The target is tRNA uridine(34) hydroxylase from the Parcubacteria group, possibly one domain of it: MNQGAYTIILFYKFTHIKNPEKFKIQQRKIAESFGLKGRMLIATEGVNATFEGTTKNIKGYMKSLRQQRVFKDVTFKDSAGNGKAFTKLMVKVRPEVVTLGAGDFNIKKETARAITAKELDQFYQKKEDFVVLDLRNDYEIQAGHFTNTVNPKLRNFRELPEKMNELAHLKSKKVVAVCTGGIRCEKATCLLKKKGFKNIYQLKDGIHAYIKKFPGKNFKGSLFVFDNRMTTPIVDSANREVVARCAFCNAPCEEFYNDDSFRPSKKVICCDNCIARYQHKLRRCIPA

The starting design is a 64-residue minibinder: DDVSFELFDDLSEDFLDDYIDRNPGTRAARLVRRYLENNGRIPRRERRDYERARRALDRYRDSL

Predicted structure:
């Protein structure tokens, strides 16, 4: 495809949005003017967005956003696009930009201390006594995860409040909360601190930033993403390994399907050899 | 009395919004819109209506 390089950006900001419906109209118009595809969720609590465009148009869009007071200090997390990660531009108003359902927080005051990708890498290098708490959904963790990760086996993020008893043993440990770009952790660590997690940090700019700086090190596998790429290495690295396994034969693979024998369906990983046997209940996650 | 409706948990918001856009005026589209606007919660009394809406969403998905 001779359309030039494509870039995907992920960004969020917790800030008061006085009129989400008006903000939606304004932000959709700006994204359209740069020919972008993707999604932006807007709530009174903030903004959560992922967009794809040509690298040139994405750069222009980011420059335009920096002219807006609300986005002046936002961190963009970028990765390689392919022009097909999104089929539409969706800008929508929602009650929460990441759904936790656990009440209101003053996120700026109550969120856990952020540590950088370098600081987390030093925890591993120095063999510190800590665990990673991965706040992503279970199927995301199966695609790739940090060494020494606790997986709470979330079907979706709003289940986290119901998992507190199962996580209680972590209250006495040094814990680093992680998610893809950071947004889930900023809200979730407010809840976790309220529930007695005294020595909890969060990874600044999420797993995305760690992989970008330290590809192939303590994060193994691929980063699950909520677009038609399904997973991305973020950075091609000769050190990357496939840690995901076929649910049926345990062979290394990263192909996701919806298993319709569950209600609601579950995402499962299934290799090419097994798919013919199980295709009666497995449905492709990505339209052909 | 509103409860979480877990039977939409495997459907992306992009898919749900696409359904609403492509099937305007249907009862299922109205229910999906209310689900999204109410943070994934529904009136307990309407659970069977949402289960029927899920079947409409499945048919739409299978038609793609």
């Amino acid at each position: 495809m001779n359309q030039g390089a494509y870039t995907i950006i992920l960004f969020y900001k917790f800030t008061h949005i006085k009129n989400p419906e008006k903000f939606k109209i304004q932000q959709r118009k700006i994204a359209e003017s740069f020919g972008l595809k993707g999604r932006m969720l807007i709530a009174t609590e903030g903004v959560n967005a992922t967009f794809e465009g040509t690298t040139k148009n994405i750069k222009g869009y980011m420059k335009s956003l920096r002219q807006q007071r609300v986005f002046k200090d936002v961190t963009f997390k970028d990765s390689a696009g392919n022009g097909k990660a999104f089929t539409k531009l969706m800008v929508k108003v929602r009650p929460e930009v990441v759904t936790l359902g656990a009440g209101d927080f003053n996120i700026k005051k109550e969120t856990a201390r952020a540590i950088t990708a370098k600081e987390l890498d030093q925890f591993y290098q120095k063999k510190e006594d800590f665990v990673v708490l991965d706040l992503r959904n279970d199927y995301e963790i199966q695609a790739g995860h940090f060494t020494n990760t606790v997986n709470p086996k979330l079907r979706n993020f709003r289940e986290l409040p119901e998992k507190m008893n199962e996580l209680a043993h972590l209250k006495s440990k040094k814990v680093v909360a992680v998610c893809t770009g950071g947004i889930r952790c900023e809200k979730a660590t407010c809840l976790l601190k309220k529930k007695g997690f005294k020595n909890i940090y969060q990874l600044k700019d999420g797993i995305h930033a760690y992989i970008k700086k330290f590809p192939g090190k303590n994060f193994k596998g691929s980063l699950f993403v909520f677009d038609n790429r399904m997973t991305t290495p973020i950075v091609d690295s000769a050190n990357r390994e496939v840690v995901a396994r076929c649910a049926f034969c345990n062979a290394p693979c990263e192909e996701f399907y919806n298993d319709d024998s569950f209600r609601p369906s579950k995402k499962v990983i299934c290799c090419d050899n097994c798919i013919a046997r199980y295709q009666h209940k497995l449905r492709r996650c990505i339209p052909a | 009395d509103d409860v979480s409706f877990e039977l939409f948990d495997d459907l992306s918001e992009d898919f749900l919004d696409d359904y609403i856009d492509r099937n305007p005026g249907t009862r299922a589209a109205r229910l999906v819109r209310r689900y999204l606007e109410n943070n994934g919660r529904i009136p307990r009394r309407e659970r069977r209506d949402y289960e029927r809406a899920r079947r409409a969403l499945d048919r739409y998905r299978d038609s793609l």

The site is strongly basic. Target R39, M90, K92, R94 and K267 lie on strands, with target K88, N156, F226, R263 and R283 in loops. The binder meets it mainly through an acidic first helix.

All structures and binding changes here are computed, not measured. Each round mutates the template, the best design so far. Residues belong to the binder unless marked as the target's.

Does R27->P + V32->L move predicted binding up, down or nowhere? Down. Neither helix 2 position had a steady target contact, yet the variant cannot be placed reliably, which suggests an effect on the binder's own structure.

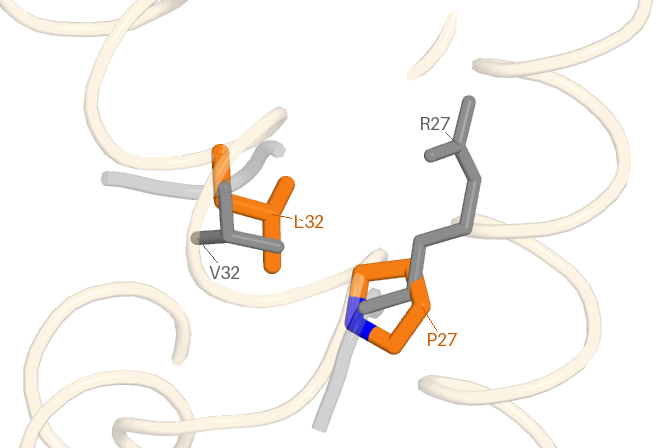
R27->P + V32->L, with old side chains gray and new ones orange; target residues, blue in close-ups, are too distant to appear. These views use one predicted model apiece and draw its polar contacts as dashes; the discussion ignores those that don't recur across predictions.

Is D14->L + N39->A predicted to be beneficial, detrimental or neutral? Severely detrimental. D14 in helix 1 formed a salt bridge with target R39, and loop residue N39 hydrogen-bonded to target E96. Neither nonpolar replacement can do the same, and no convincing pose emerges. Either loss could be responsible.

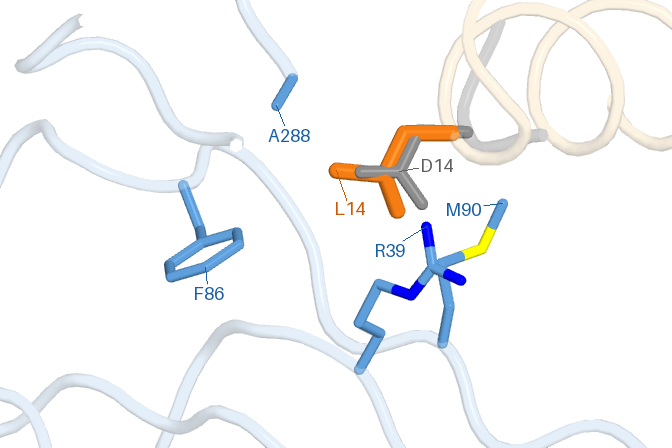
D14->L with target R39, F86 and M90.

Does V3->F + D10->E + R27->P + L36->F improve modelled binding? No, it stays about the same, so the template stands. The longer E10 touches target S265 but loses D10's hydrogen bonds to it. F36 rests against target R94 as leucine did, while positions 3 and 27 make no lasting contact.

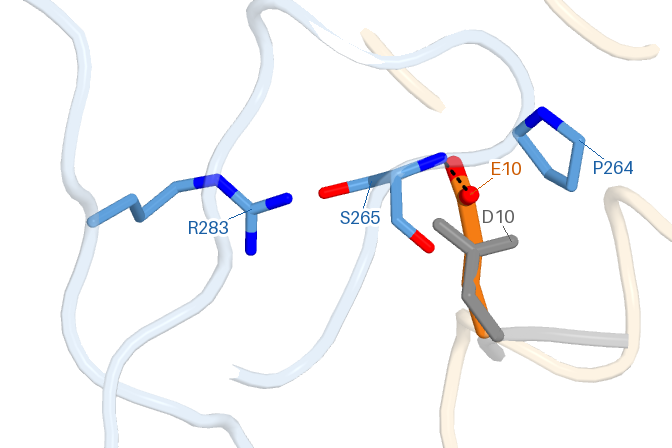
D10->E with target P264, S265 and R283.

True or false: E6->K + D21->H leaves predicted binding about equal? False; it is far worse, with no dependable pose. Loop residue E6 only grazed target P264, but D21 in helix 1 paired with target K88. Removing two acids and adding a lysine probably suits this basic surface poorly.

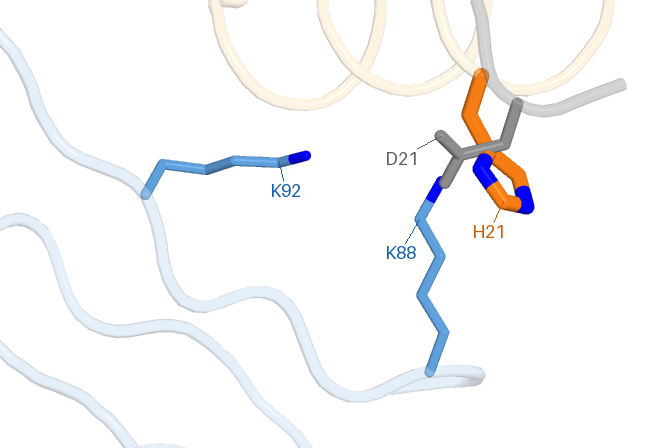
D21->H with target K88 and K92.

Up, down or flat: where does D14->F + R61->I take computed binding? Far down, and the placement becomes uncertain. Isoleucine removes a helix 3 charge close to target R283, which might seem helpful, but phenylalanine cannot keep the salt bridge to target R39. The two effects cannot be separated.

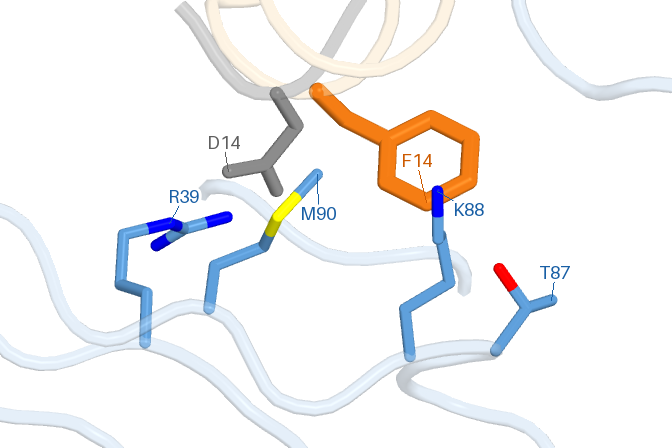
D14->F overlaid on the earlier pose, with target R39, K88 and M90.

Would you expect S12->E + L16->I to help, harm or do neither? It helps predicted binding and becomes the template. In helix 1, E12 reaches target R283 with a salt bridge that serine could not make, while I16 stays out of contact. The pose also shifts: D9 trades target R158 for target K267, and D10 meets target F226. The gain may therefore be shared.

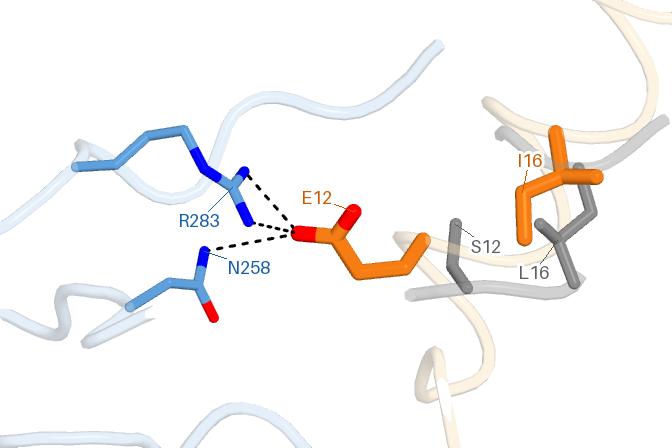
S12->E + L16->I with target N258 and R283.

Does R22->Q + R61->Q strengthen predicted binding? No, it is much weaker. These arginines sat near like charges, target K88 and R283 respectively, so neutral glutamines might have eased repulsion. Instead no trustworthy pose remains, which the contacts do not explain.

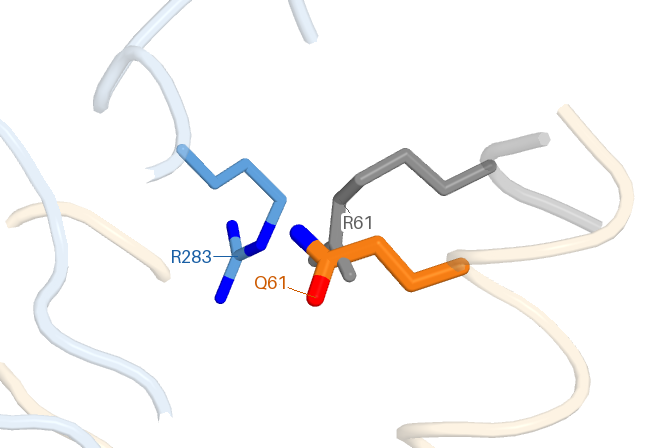
R61->Q with target R283.

The E6->L + F15->Q variant and the template bind about equally in the model: true or false? False; the variant is far worse and has no settled placement. E6 lay against target P264, while F15 had no steady target partner. Losing an acid, or making a possible core position polar, could be the cause.

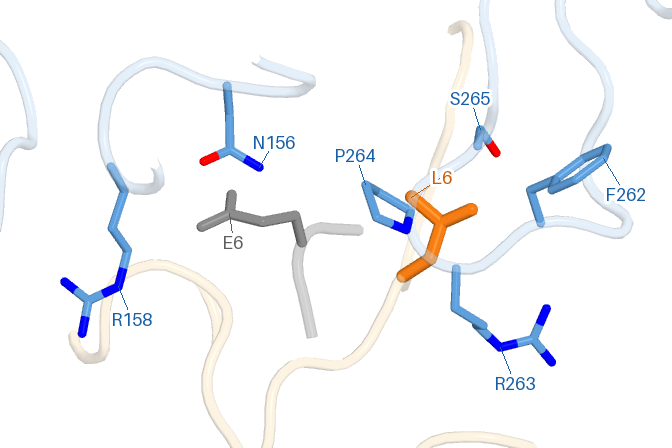
E6->L overlaid on the earlier pose, with target R158, R263 and P264.

After E13->T + F15->L, is predicted binding up, down or flat? Up, and both helix 1 mutations are kept. T13 gives up a salt bridge and only brushes target R94, while L15 remains off the interface. New hydrogen bonds join F8's backbone to target N156 and D10 to the backbone of target F157. The smaller side chains may let the helix settle better.

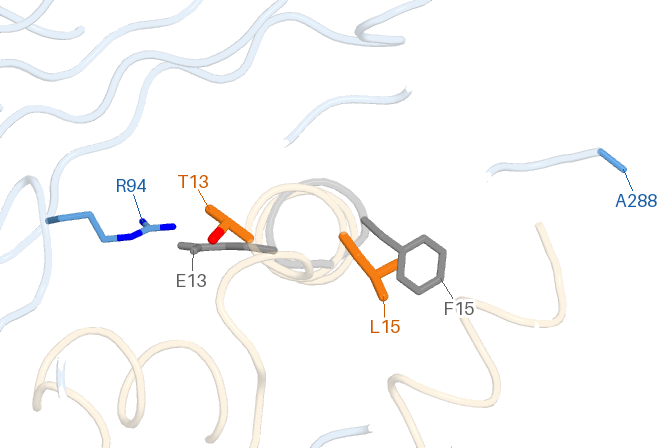
E13->T + F15->L with target R94 and A288.

Which describes D17->E + R61->M: beneficial, detrimental or neutral? Strongly detrimental, by prediction. In helix 1, E17 keeps the bridge to target R94 and adds one to target K92. However, M61 leaves target R283, and the hydrogen bonds just gained by F8 and D10 disappear. An extra salt bridge need not mean a better interface.

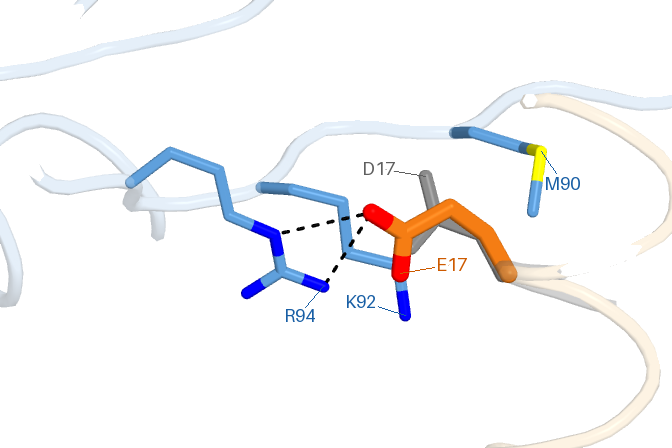
D17->E with target M90, K92 and R94.

Does L11->V + D17->W + L36->V + N39->I raise computed binding? No, it falls sharply, leaving no credible pose. L11 in helix 1 nestled against target F224 and F226, which valine may reach less well. W17 cannot form the bridge to target R94, nor I39 the side-chain hydrogen bond to target E96. L36 had only glancing contacts. No single mutation can be blamed.

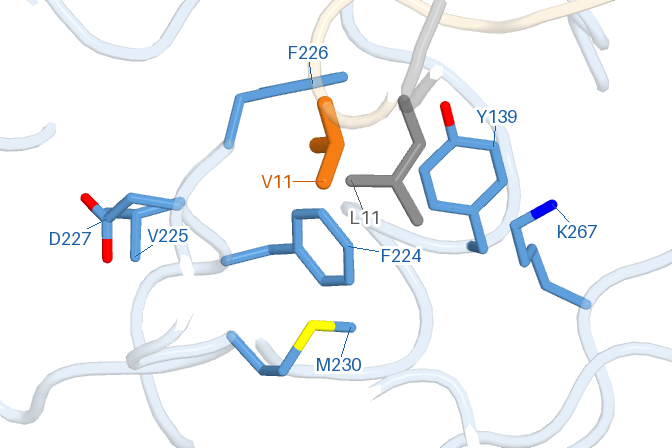
L11->V overlaid on the earlier pose, with target F224, F226 and K267.

True or false: on the current template, R27->P + V32->L leaves predicted binding about the same? False; it improves, and the pair is carried forward. Neither residue holds the target, but F5 now meets target R158, and L7 meets target R155 and N156. This pair hurt the starting design, so its apparently indirect effect depends on the surrounding sequence.

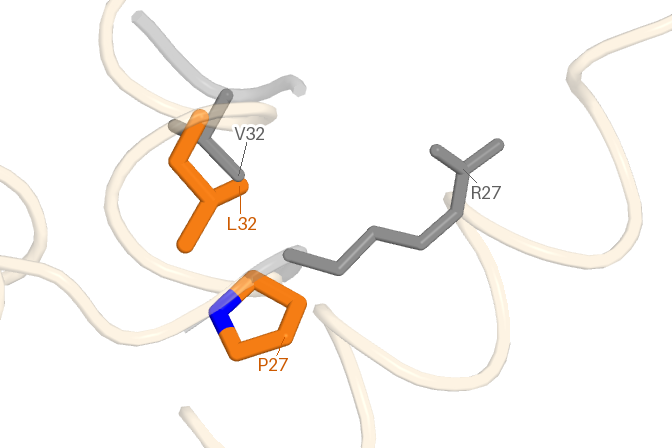
R27->P + V32->L, with no target residue near enough to draw.

Does D14->H + D18->K + D21->E + L36->Q send modelled binding up, down or nowhere? Steeply down, with no reliable placement. The three aspartates paired with target R39, K88 and K92 respectively, and L36 leaned on target R94. E21 remains acidic, but removing one negative charge and reversing another probably spoils the match.

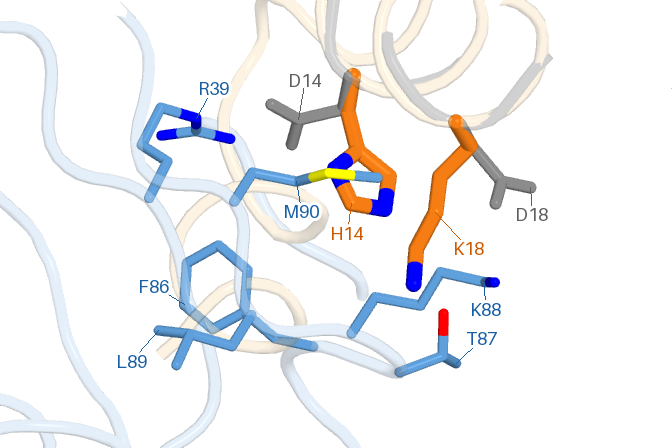
D14->H + D18->K overlaid on the earlier pose, with target R39, K88 and M90.

Is S4->E + F8->S + A56->V + Y60->F beneficial, detrimental or neutral? Beneficial in the prediction, and it becomes the template. Loop residue 8 loses its backbone hydrogen bond to target N156 and now skims target P264. The others, in strand 1 and helix 3, make no steady target contact. D14 replaces D18 against target M90, but the contacts offer no clear explanation.

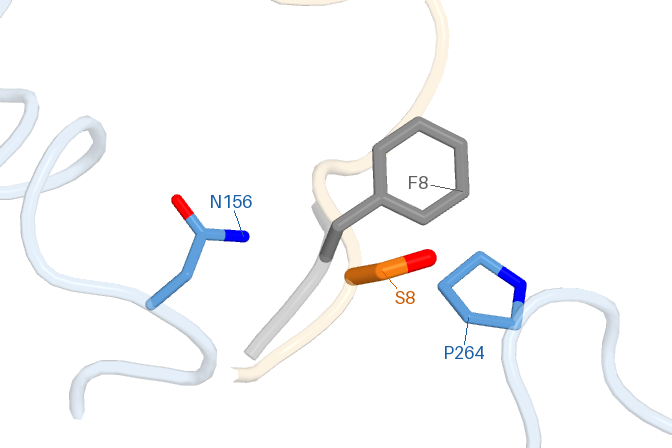
F8->S with target N156 and P264.

Is L36->S + G40->S expected to bind better? No, far worse. In helix 2, the small serine keeps little of leucine's contact with target R94. Loop residue 40 loses its faint touch on target R158, the pose shifts, and D9's hydrogen bond to target Y139 breaks. Lost packing or lost glycine flexibility could contribute.

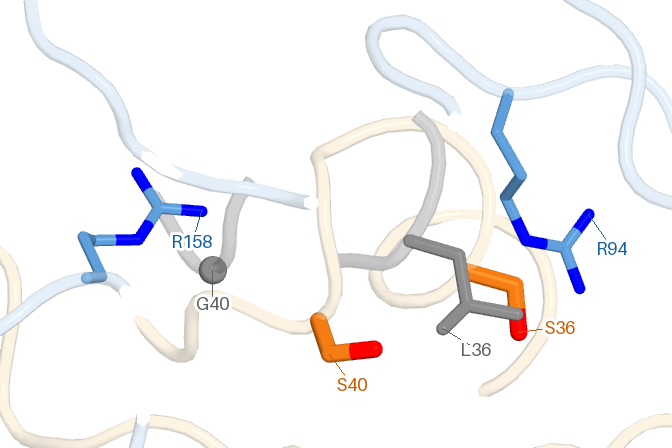
L36->S + G40->S with target R94 and R158.

L7->K + R61->D roughly matches the template in predicted binding: true or false? False; it is much worse, and its pose is unresolved. Lysine adds positive charge where L7 lay against target N156. Aspartate at 61 might suit target R283, but could repel target D260, which now pairs with R61.

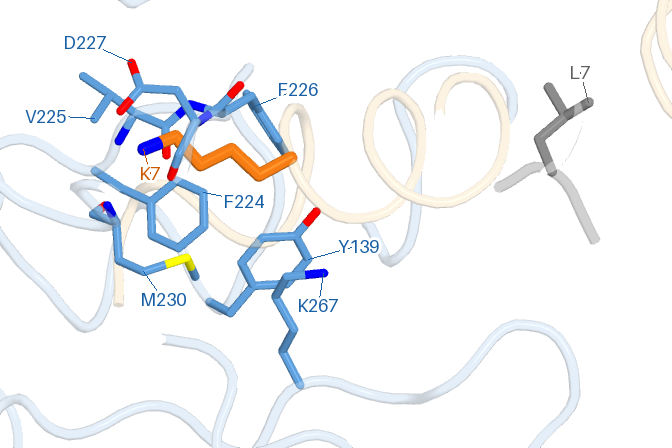
L7->K overlaid on the earlier pose, with target Y139, F226 and K267.

Up, down or flat: what does E4->W + R54->D do to computed binding? Down. W4 gains contact with target R263 and P264, and D54 in helix 3 adds a salt bridge to target R263. Meanwhile D9 loses its hydrogen bond to target Y139, a cost that may help offset those gains.

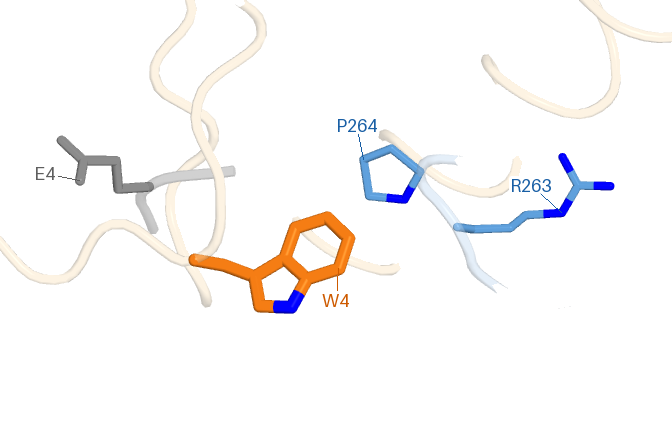
E4->W with target R263 and P264, the old binder overlaid on the new pose.

The best design carries the mutations of rounds 6, 9, 12 and 14, and is predicted to bind far better than the start, with a confidently modelled interface: DDVEFELSDDLETDLIDDYIDRNPGTPAARLLRRYLENNGRIPRRERRDYERARRVLDRFRDSL

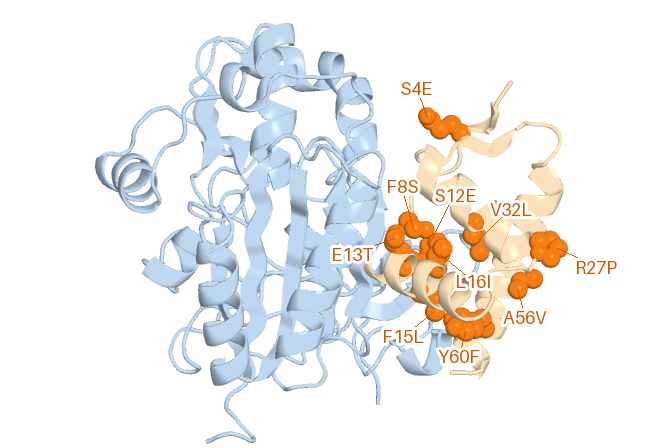
The final complex, with the target pale blue, the binder pale orange and side chains that differ from the start as orange spheres.

The predictions favor an acidic face along helix 1 and the loop before it. D9 pairs with target K267 and hydrogen-bonds to target Y139. D10 and D14 engage target R39, D17 engages target R94, and D18 and D21 cover target K88 and K92 between them. Around this face, they favor hydrophobic bulk at 11, against target F226 and M230, and at 36, against target R94. Polar N39 bonds to target E96, while in helix 3, D58 pairs with target R263 and R61 with target D260.

The predictions disfavor stripping acids from helix 1, shrinking L36, or replacing R61 merely because a like charge is near. These lessons are inferences, since every round combined mutations. The retained mutations all end up outside the main contacts, so the favored approach is to preserve the charged face and adjust the positions that support it.